# Shaping a helical minibinder against Vigna NAA10

The starting design is a 65-residue minibinder that lays two helices against a largely helical surface of NAA10, the catalytic subunit of the N-terminal acetyltransferase A complex, from Vigna.

Target sequence, possibly one domain of the protein: MVCIRKATVKDLLAMQACNLFCLPENYQMKYYFYHILSWPQLLYVAEDYNGRIVGYVLAKMEEETTDCHGHITSLAVLRTHRKLGLATKLMTAAQNAMEQVFGAEYVSLHVRKSNRAAFNLYTETLGYKIHDVEAKYYADGEDAYDMRKQLKGKQQHQQHHHHHHHHHHHHHHEHGGMCCSGEVKGNAKAT

Starting design: QGLSLEEMLEQFLEKVEENEEMAEELEERAREEGREAVRELRERVRAMRDELMEMFDEIMEAARQ

A model of the two together, with the target as the first chain:
């Protein structure tokens, strides 16, 4: 039996450990503090019946833009606990909080072009769409899909349907990813 | 200053709890009163976050000894 719940400060070390087991790029503990101090409502963990953290989602709000939107910084589920719908539950919890607490209009993330399992999760299960392709986004030179999902807070997507080639978007220093092989684009978040 | 590492950590964690409470209050009030009405509270929460990030650096520096 696995529960999804809000993370607390006491969970940050376990979240980092999960990140280390699942992803090749790792965040410093300071970056986890930056998230929980700024947006405590957007961090969730999956906890098994023994109290072990077997998955997490790390997310934030982008406040330096004219729109109100969230970003999935990191998502991971231990390989032993995959295919139980935990990634979907973690993502849904963070997305609901973005909409309900912060009024976010949409959520974004980055995913490696080669990460087909994460891409399928985001498109087929979670309803994300490709917004842009960012060349050489990852440290090893791999491209990223910039993926977005509209949240139900506002419905203003019908006005400029004619030209949706390519929204030139800023480079983010945060990334979203697949469950366990989730995406990493370095920890760029400075304080 | 004469605080032990354990005392520094206790003070840090207590302030982290205060920050979480203020961040939650900020967003509740922003929803009820609007974003502009809470601008000063938002600035205070950000300042507290920045102070806590500096305290974290000090704690890590002390722990290396």
């Amino acid at each position: 039996m696995v529960c999804i719940r809000k993370a607390t400060v006491k969970d940050l070390l376990a979240m980092q450990a999960c990140n280390l087991f699942c992803l090749p790029e790792n965040y410093q503990m300071k970056y986890y503090f930056y998230h929980i101090l700024s947006w405590p409502q957007l961090l969730y963990v999956a906890e098994d019946y023994n109290g072990r953290i077997v998955g997490y989602v790390l997310a934030k709000m982008e406040e330096e833009t004219t729109d109100c939107h969230g970003h999935i910084t990191s998502l991971a589920v231990l390989r032993t606990h995959r295919k139980l719908g935990l990634a979907t539950k973690l993502m849904t919890a963070a997305q609901n909080a973005m909409e309900q607490v912060f009024g976010a209009e949409y959520v974004s993330l980055h995913v490696r072009k080669s990460n087909r399992a994460a891409f399928n999760l985001y498109t087929e299960t979670l309803g994300y769409k490709i917004h842009d392709v960012e060349a050489k986004y990852y440290a090893d030179g791999e491209d990223a899909y910039d993926m977005r999902k509209q949240l139900k807070g506002k419905q203003q997507h019908q006005q400029h349907h004619h030209h949706h080639h390519h929204h030139h978007h800023h480079h983010h220093h945060e990334h979203g990813g697949m469950c366990c092989s989730g995406e990493v684009k370095g920890n760029a978040k400075a304080t | 200053q004469g605080l032990s590492l354990e005392e520094m950590l206790e003070q840090f964690l207590e302030k982290v709890e205060e920050n979480e409470e203020m961040a939650e209050e900020l967003e509740e009030r922003a929803r009820e009163e609007g974003r502009e009405a809470v601008r000063e509270l938002r600035e205070r929460v950000r300042a507290m976050r920045d102070e806590l990030m500096e305290m974290f650096d000090e704690i890590m520096e002390a722990a290396r000894q």

On the binder's first helix, Phe12, Val16 and Asn19 cover target Phe33, Val9 and Leu37. Binder Ala23 rests on target Pro40, binder Glu24 pairs with target Lys6, and binder Glu27 and Arg31 reach the region around target Val101. On the second helix, Arg49, Leu52, Met53 and Phe56 follow the target helix from Met29 to Ser38, flanked by salt bridges from binder Arg46 to target Glu63 and from binder Asp57 to target Lys30.

Every structure and binding outcome here comes from prediction, not measurement. All mutations are in the binder, and each trial modifies the running best, initially the starting design.

1. What does M53Q+D57W do on the second helix? It is predicted to weaken binding greatly. Binder Met53 lies against target Lys30, Phe33 and Tyr34, with Asp57 offering that lysine an opposite charge, whereas the variant cannot be placed reliably. Losing either the nonpolar contact or the salt bridge could be responsible.

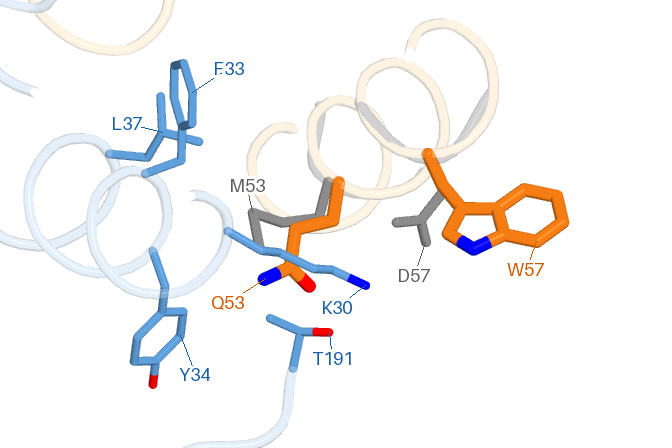
M53Q+D57W is overlaid on the earlier pose, with old side chains gray, new ones orange and target residues, including Lys30, Phe33 and Tyr34, blue. The close-ups each come from a single predicted structure, whose polar contacts are dashed; only those that persist from model to model count as bonds in the text.

2. How does V38I, which adds one carbon on the second helix, fare? The prediction is weaker binding. Binder Val38 has no consistent contact with the target, and the variant's placement is uncertain, so contacts do not explain this result.

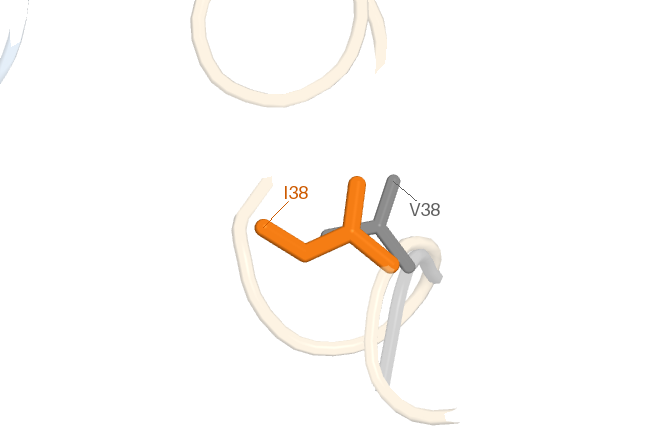
V38I is overlaid on the earlier pose, with no target residue near enough to draw.

3. What follows when F12L+M53W shrinks a side chain on the first helix and enlarges one on the second? Predicted binding weakens sharply. Binder Phe12 and Met53 both lean on target Phe33, and the variant finds no dependable position. Leucine may cover that ring less well, or tryptophan may crowd the site, but the trial cannot separate these effects.

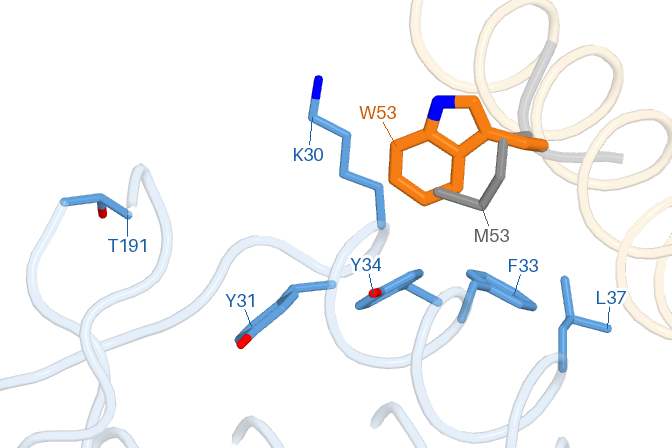
M53W is shown with target Lys30, Tyr31, Phe33, Tyr34 and Leu37.

4. What about E27W+M53D, which removes an acid from the first helix and adds one to the second? The pair is predicted to weaken binding severely. Binder Glu27 meets target Val101 and Phe102, while binder Met53 meets target Phe33 and Tyr34. No trustworthy arrangement emerges afterward. Burying aspartate against aromatic rings is a plausible cost, though the tryptophan may contribute.

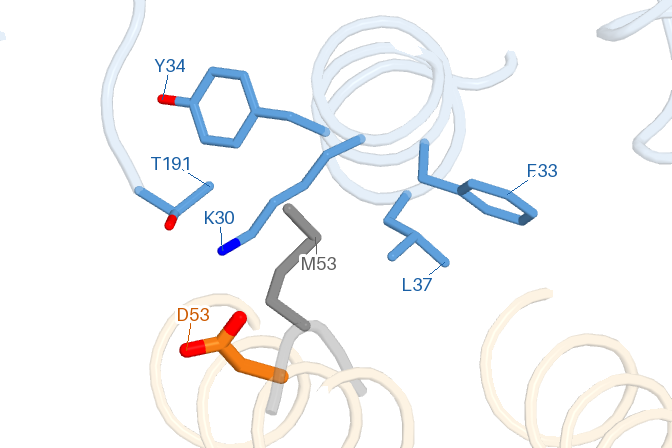
M53D is superimposed on the earlier pose beside target Lys30, Phe33 and Tyr34.

5. How does the second helix respond to R49Q? Binding is predicted to become much weaker. Binder Arg49 stretches across target Tyr34 and Leu37 and hydrogen bonds to Ser38. With glutamine, the complex is no longer modelled with confidence, suggesting that arginine's reach or charge matters.

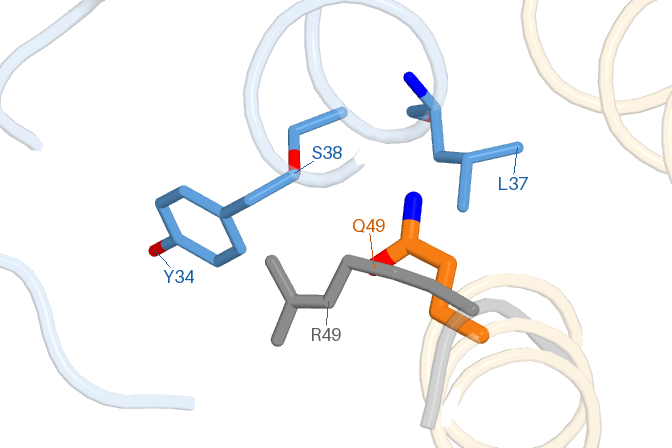
R49Q is overlaid on the earlier pose near target Tyr34, Leu37 and Ser38.

6. What happens when E20F+R49M puts a nonpolar side chain on each helix? This is predicted to weaken binding greatly. Binder Glu20 only grazes target Val9, Ile36 and Pro40, and the variant's contacts cannot be trusted. Methionine lacks the polar group that binder Arg49 offers target Ser38, a possible cause, although E20F is never tested alone.

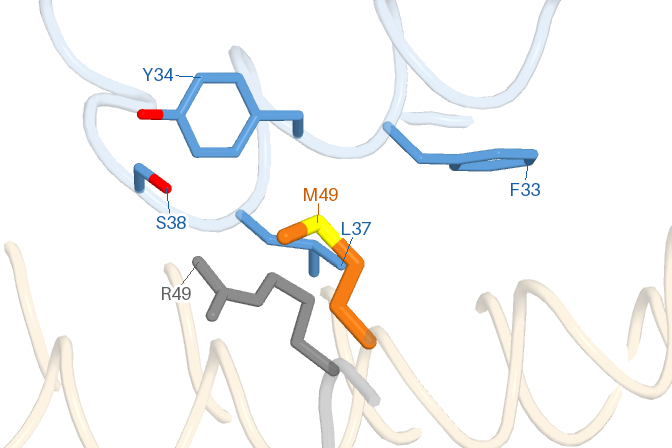
R49M appears with target Phe33, Tyr34, Leu37 and Ser38.

7. What comes of A23G, which removes a methyl group from the first helix? It is predicted to strengthen binding greatly. Binder Ala23 rests on target Pro40, whereas Gly23 makes a backbone hydrogen bond to target Gln41. That bond may outweigh both glycine's usual cost to a helix and the lost contact between binder Val16 and target Leu37. This variant becomes the running best.

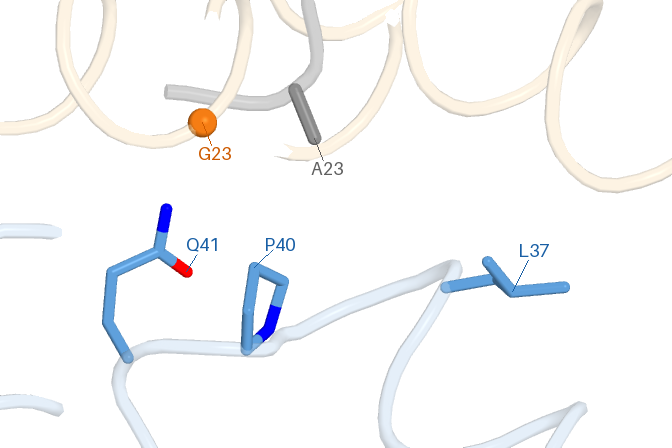
A23G is shown beside target Leu37, Pro40 and Gln41.

8. What does reversing a first-helix charge with E27R do? Predicted binding falls steeply. In the running best, binder Glu27 forms a salt bridge with target Lys6 and touches Gln41 and Val101. The arginine variant has no reliable placement, perhaps because attraction to the lysine becomes repulsion.

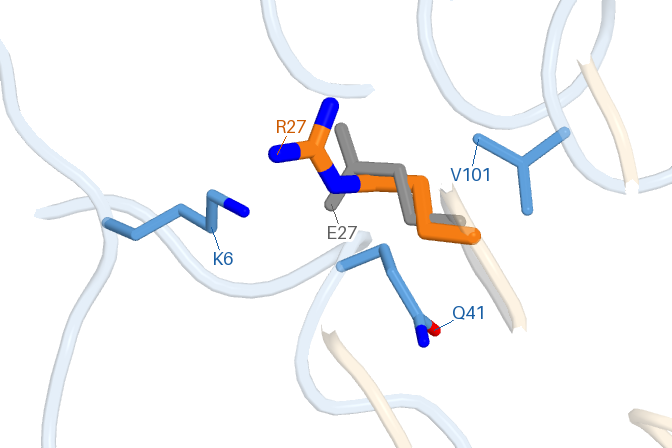
E27R is superimposed on the earlier pose near target Lys6, Gln41 and Val101.

9. How does E24A+F56Y, with a mutation on each helix, compare? It is predicted to strengthen binding. Binder Glu24 has no lasting target contact by this stage, nor does its replacement, and Tyr56 lies against target Lys30 and Phe33 as phenylalanine did. Elsewhere, binder Val16 regains target Leu37, and binder Arg31 gains a hydrogen bond to target Asn96 and contact with Val101. These shifts may explain the gain, but neither mutation can be credited alone. Both join A23G in the running best.

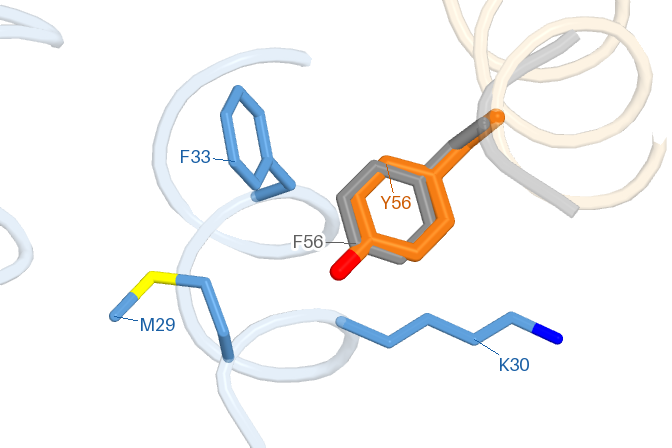
F56Y appears with target Met29, Lys30 and Phe33.

10. What results from L26A+R35W, trimming the first helix and adding an aromatic to the second? The expected binding is much weaker. Binder Leu26 only brushes target Gln41 and Val101, and alanine brushes just Gln41. Binder Trp35 keeps arginine's contact with target Gly103 and adds Phe102, while binder Arg46 settles against target Glu63. However, binder Arg31 loses its hold on target Asn96 and Val101, which may outweigh those additions.

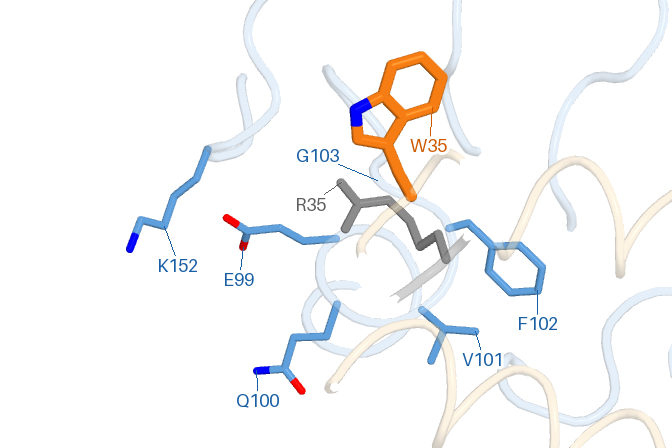
R35W is shown with target Gln100, Val101, Phe102 and Gly103.

11. What is the effect of F12H+R49Q, placing a polar side chain on each helix? It is predicted to weaken binding sharply. Binder Phe12 touches target Phe33, and binder Arg49 now has a salt bridge to target Glu63 alongside its earlier contacts. The variant cannot be positioned with confidence. R49Q alone was costly in the starting design, so histidine's share is unclear.

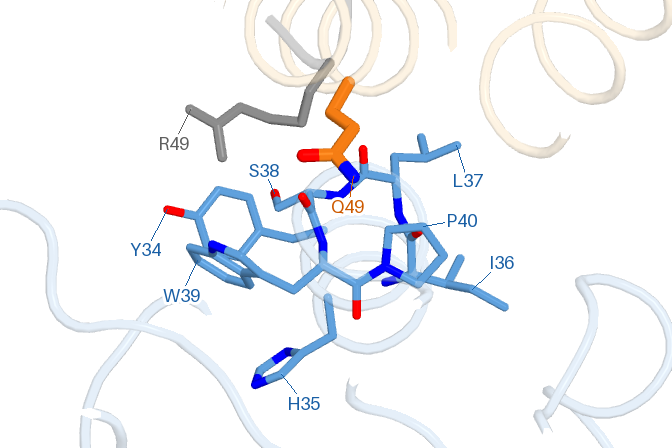
R49Q is overlaid on the earlier pose beside target Tyr34 through Pro40.

12. What does R42L do on the second helix? Modelled binding weakens. Binder Arg42 rests against target Phe102, which the shorter leucine scarcely reaches. Binder Arg31 switches its hydrogen bond from target Asn96 to Gln100, and binder Arg35 gains one to the backbone of target Phe102. These adjustments apparently fail to compensate.

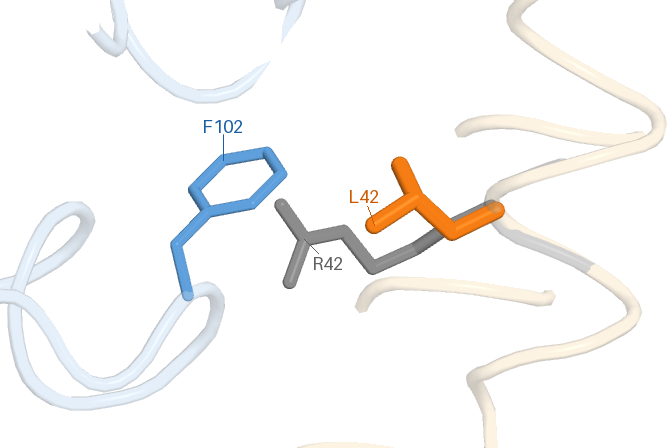
R42L appears beside target Phe102.

13. What happens when G23H introduces a ring on the first helix? Predicted binding is about the same. Binder His23 hydrogen bonds to target Gln41, as glycine did, and also meets Pro40 and bonds to the Leu37 backbone. These gains may be offset as binder Arg31 loses its bond to target Asn96 and binder Arg42 leaves target Phe102. The running best keeps glycine.

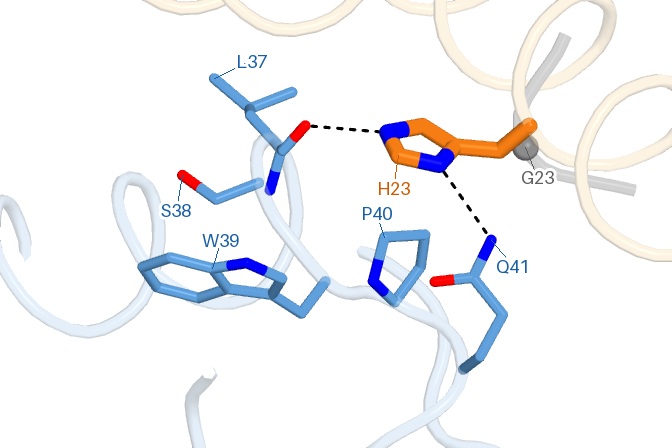
G23H is shown with target Leu37 through Gln41.

14. And G23N, an amide at the same position? It leaves predicted binding essentially unchanged, so glycine stays. Binder Asn23 keeps the backbone bond to target Gln41, bonds further to that residue and touches Pro40. Binder Arg31 and Arg46 gain contacts with target Gln100 and Glu63, respectively. Glycine, histidine and asparagine all bond to target Gln41 while alanine does not, suggesting that this bond matters more than size.

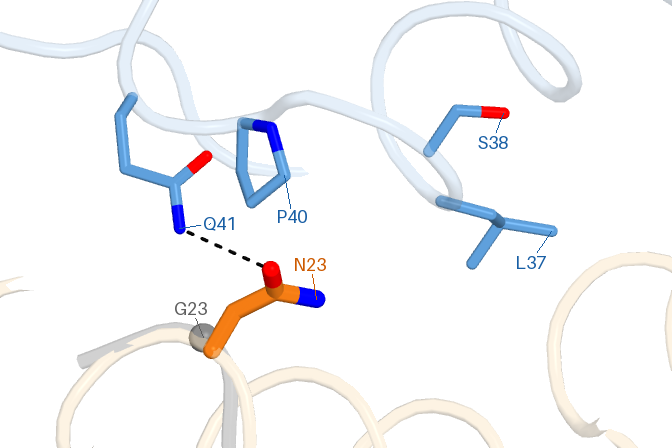
G23N appears with target Leu37, Ser38, Pro40 and Gln41.

15. How does A30E fare, late in the first helix? It is predicted to weaken binding greatly. Binder Ala30 sits against target Val101, and the glutamate variant has no well-defined position. A larger, charged side chain probably suits this nonpolar contact poorly.

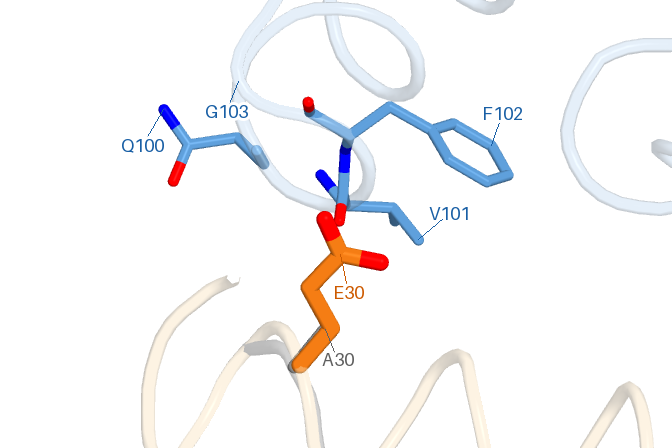
A30E is overlaid on the earlier pose near target Gln100 through Gly103.

16. What does the second-helix mutation M53D do by itself? Much weaker binding is predicted. Methionine's fit against target Lys30, Phe33 and Tyr34 gives way to an uncertain arrangement, even though aspartate could in principle pair with the lysine. A need for flexible, nonpolar contact would fit this result and the paired trials with glutamine and tryptophan.

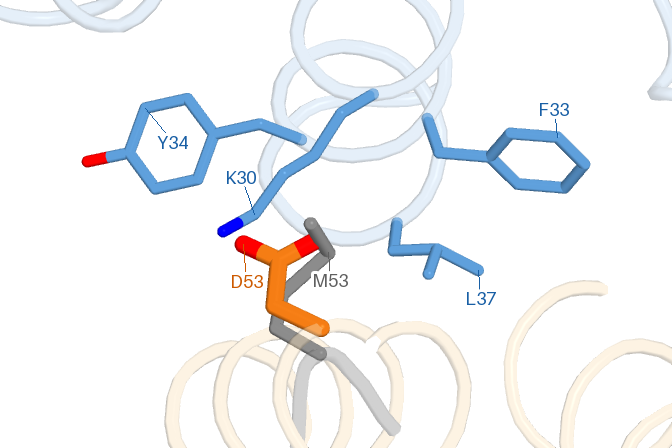
M53D is superimposed on the earlier pose beside target Lys30, Phe33, Tyr34 and Leu37.

17. What about Y56D, a turn farther along that helix? It is predicted to weaken binding severely. Binder Tyr56 covers target Lys30 and Phe33, while the aspartate variant cannot be placed dependably. Phenylalanine makes the same contacts as tyrosine, so the aromatic ring is probably what this site favors.

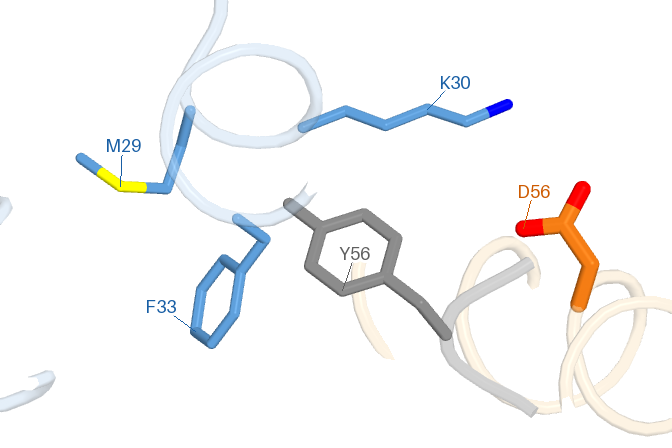
Y56D is overlaid on the earlier pose near target Met29, Lys30 and Phe33.

The overall best design carries A23G+E24A+F56Y. Its interface is modelled with confidence, and it is predicted to bind much more strongly than the starting design.

Final design: QGLSLEEMLEQFLEKVEENEEMGAELEERAREEGREAVRELRERVRAMRDELMEMYDEIMEAARQ

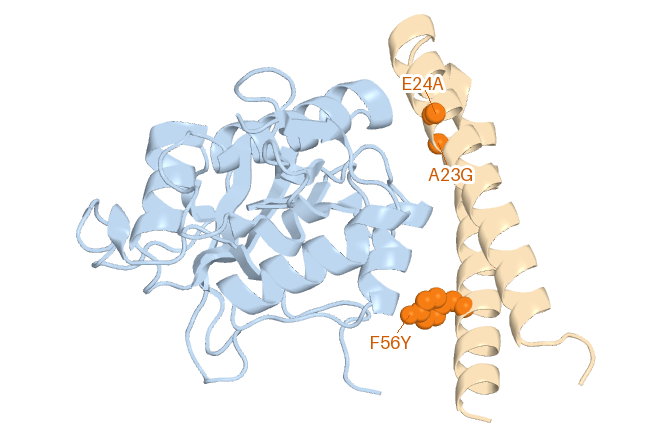
The final complex shows the target in pale blue and the binder in pale orange, with orange spheres marking A23G+E24A+F56Y.

The predictions favor a binder that covers the target's Lys30, Phe33 and Tyr34 patch with a flexible, nonpolar Met53 and an aromatic residue at position 56. They also favor a long, positive Arg49 reaching target Ser38 and Glu63, an acidic Glu27 near target Lys6, a small Ala30 against target Val101, and Arg42 against target Phe102. At binder position 23, glycine, histidine and asparagine serve about equally, each hydrogen bonding to target Gln41. Binder Phe12, Val16, Asn19, Arg31, Arg35, Arg46, Leu52 and Asp57 complete the modelled interface, though none is tested alone.

The predictions argue against acids at binder positions 30, 53 and 56, a charge reversal at 27, and shorter, neutral replacements for the arginines at 42 and 49. They also favor keeping binder Val38 over isoleucine, showing that even a conservative mutation without steady target contact can carry a cost.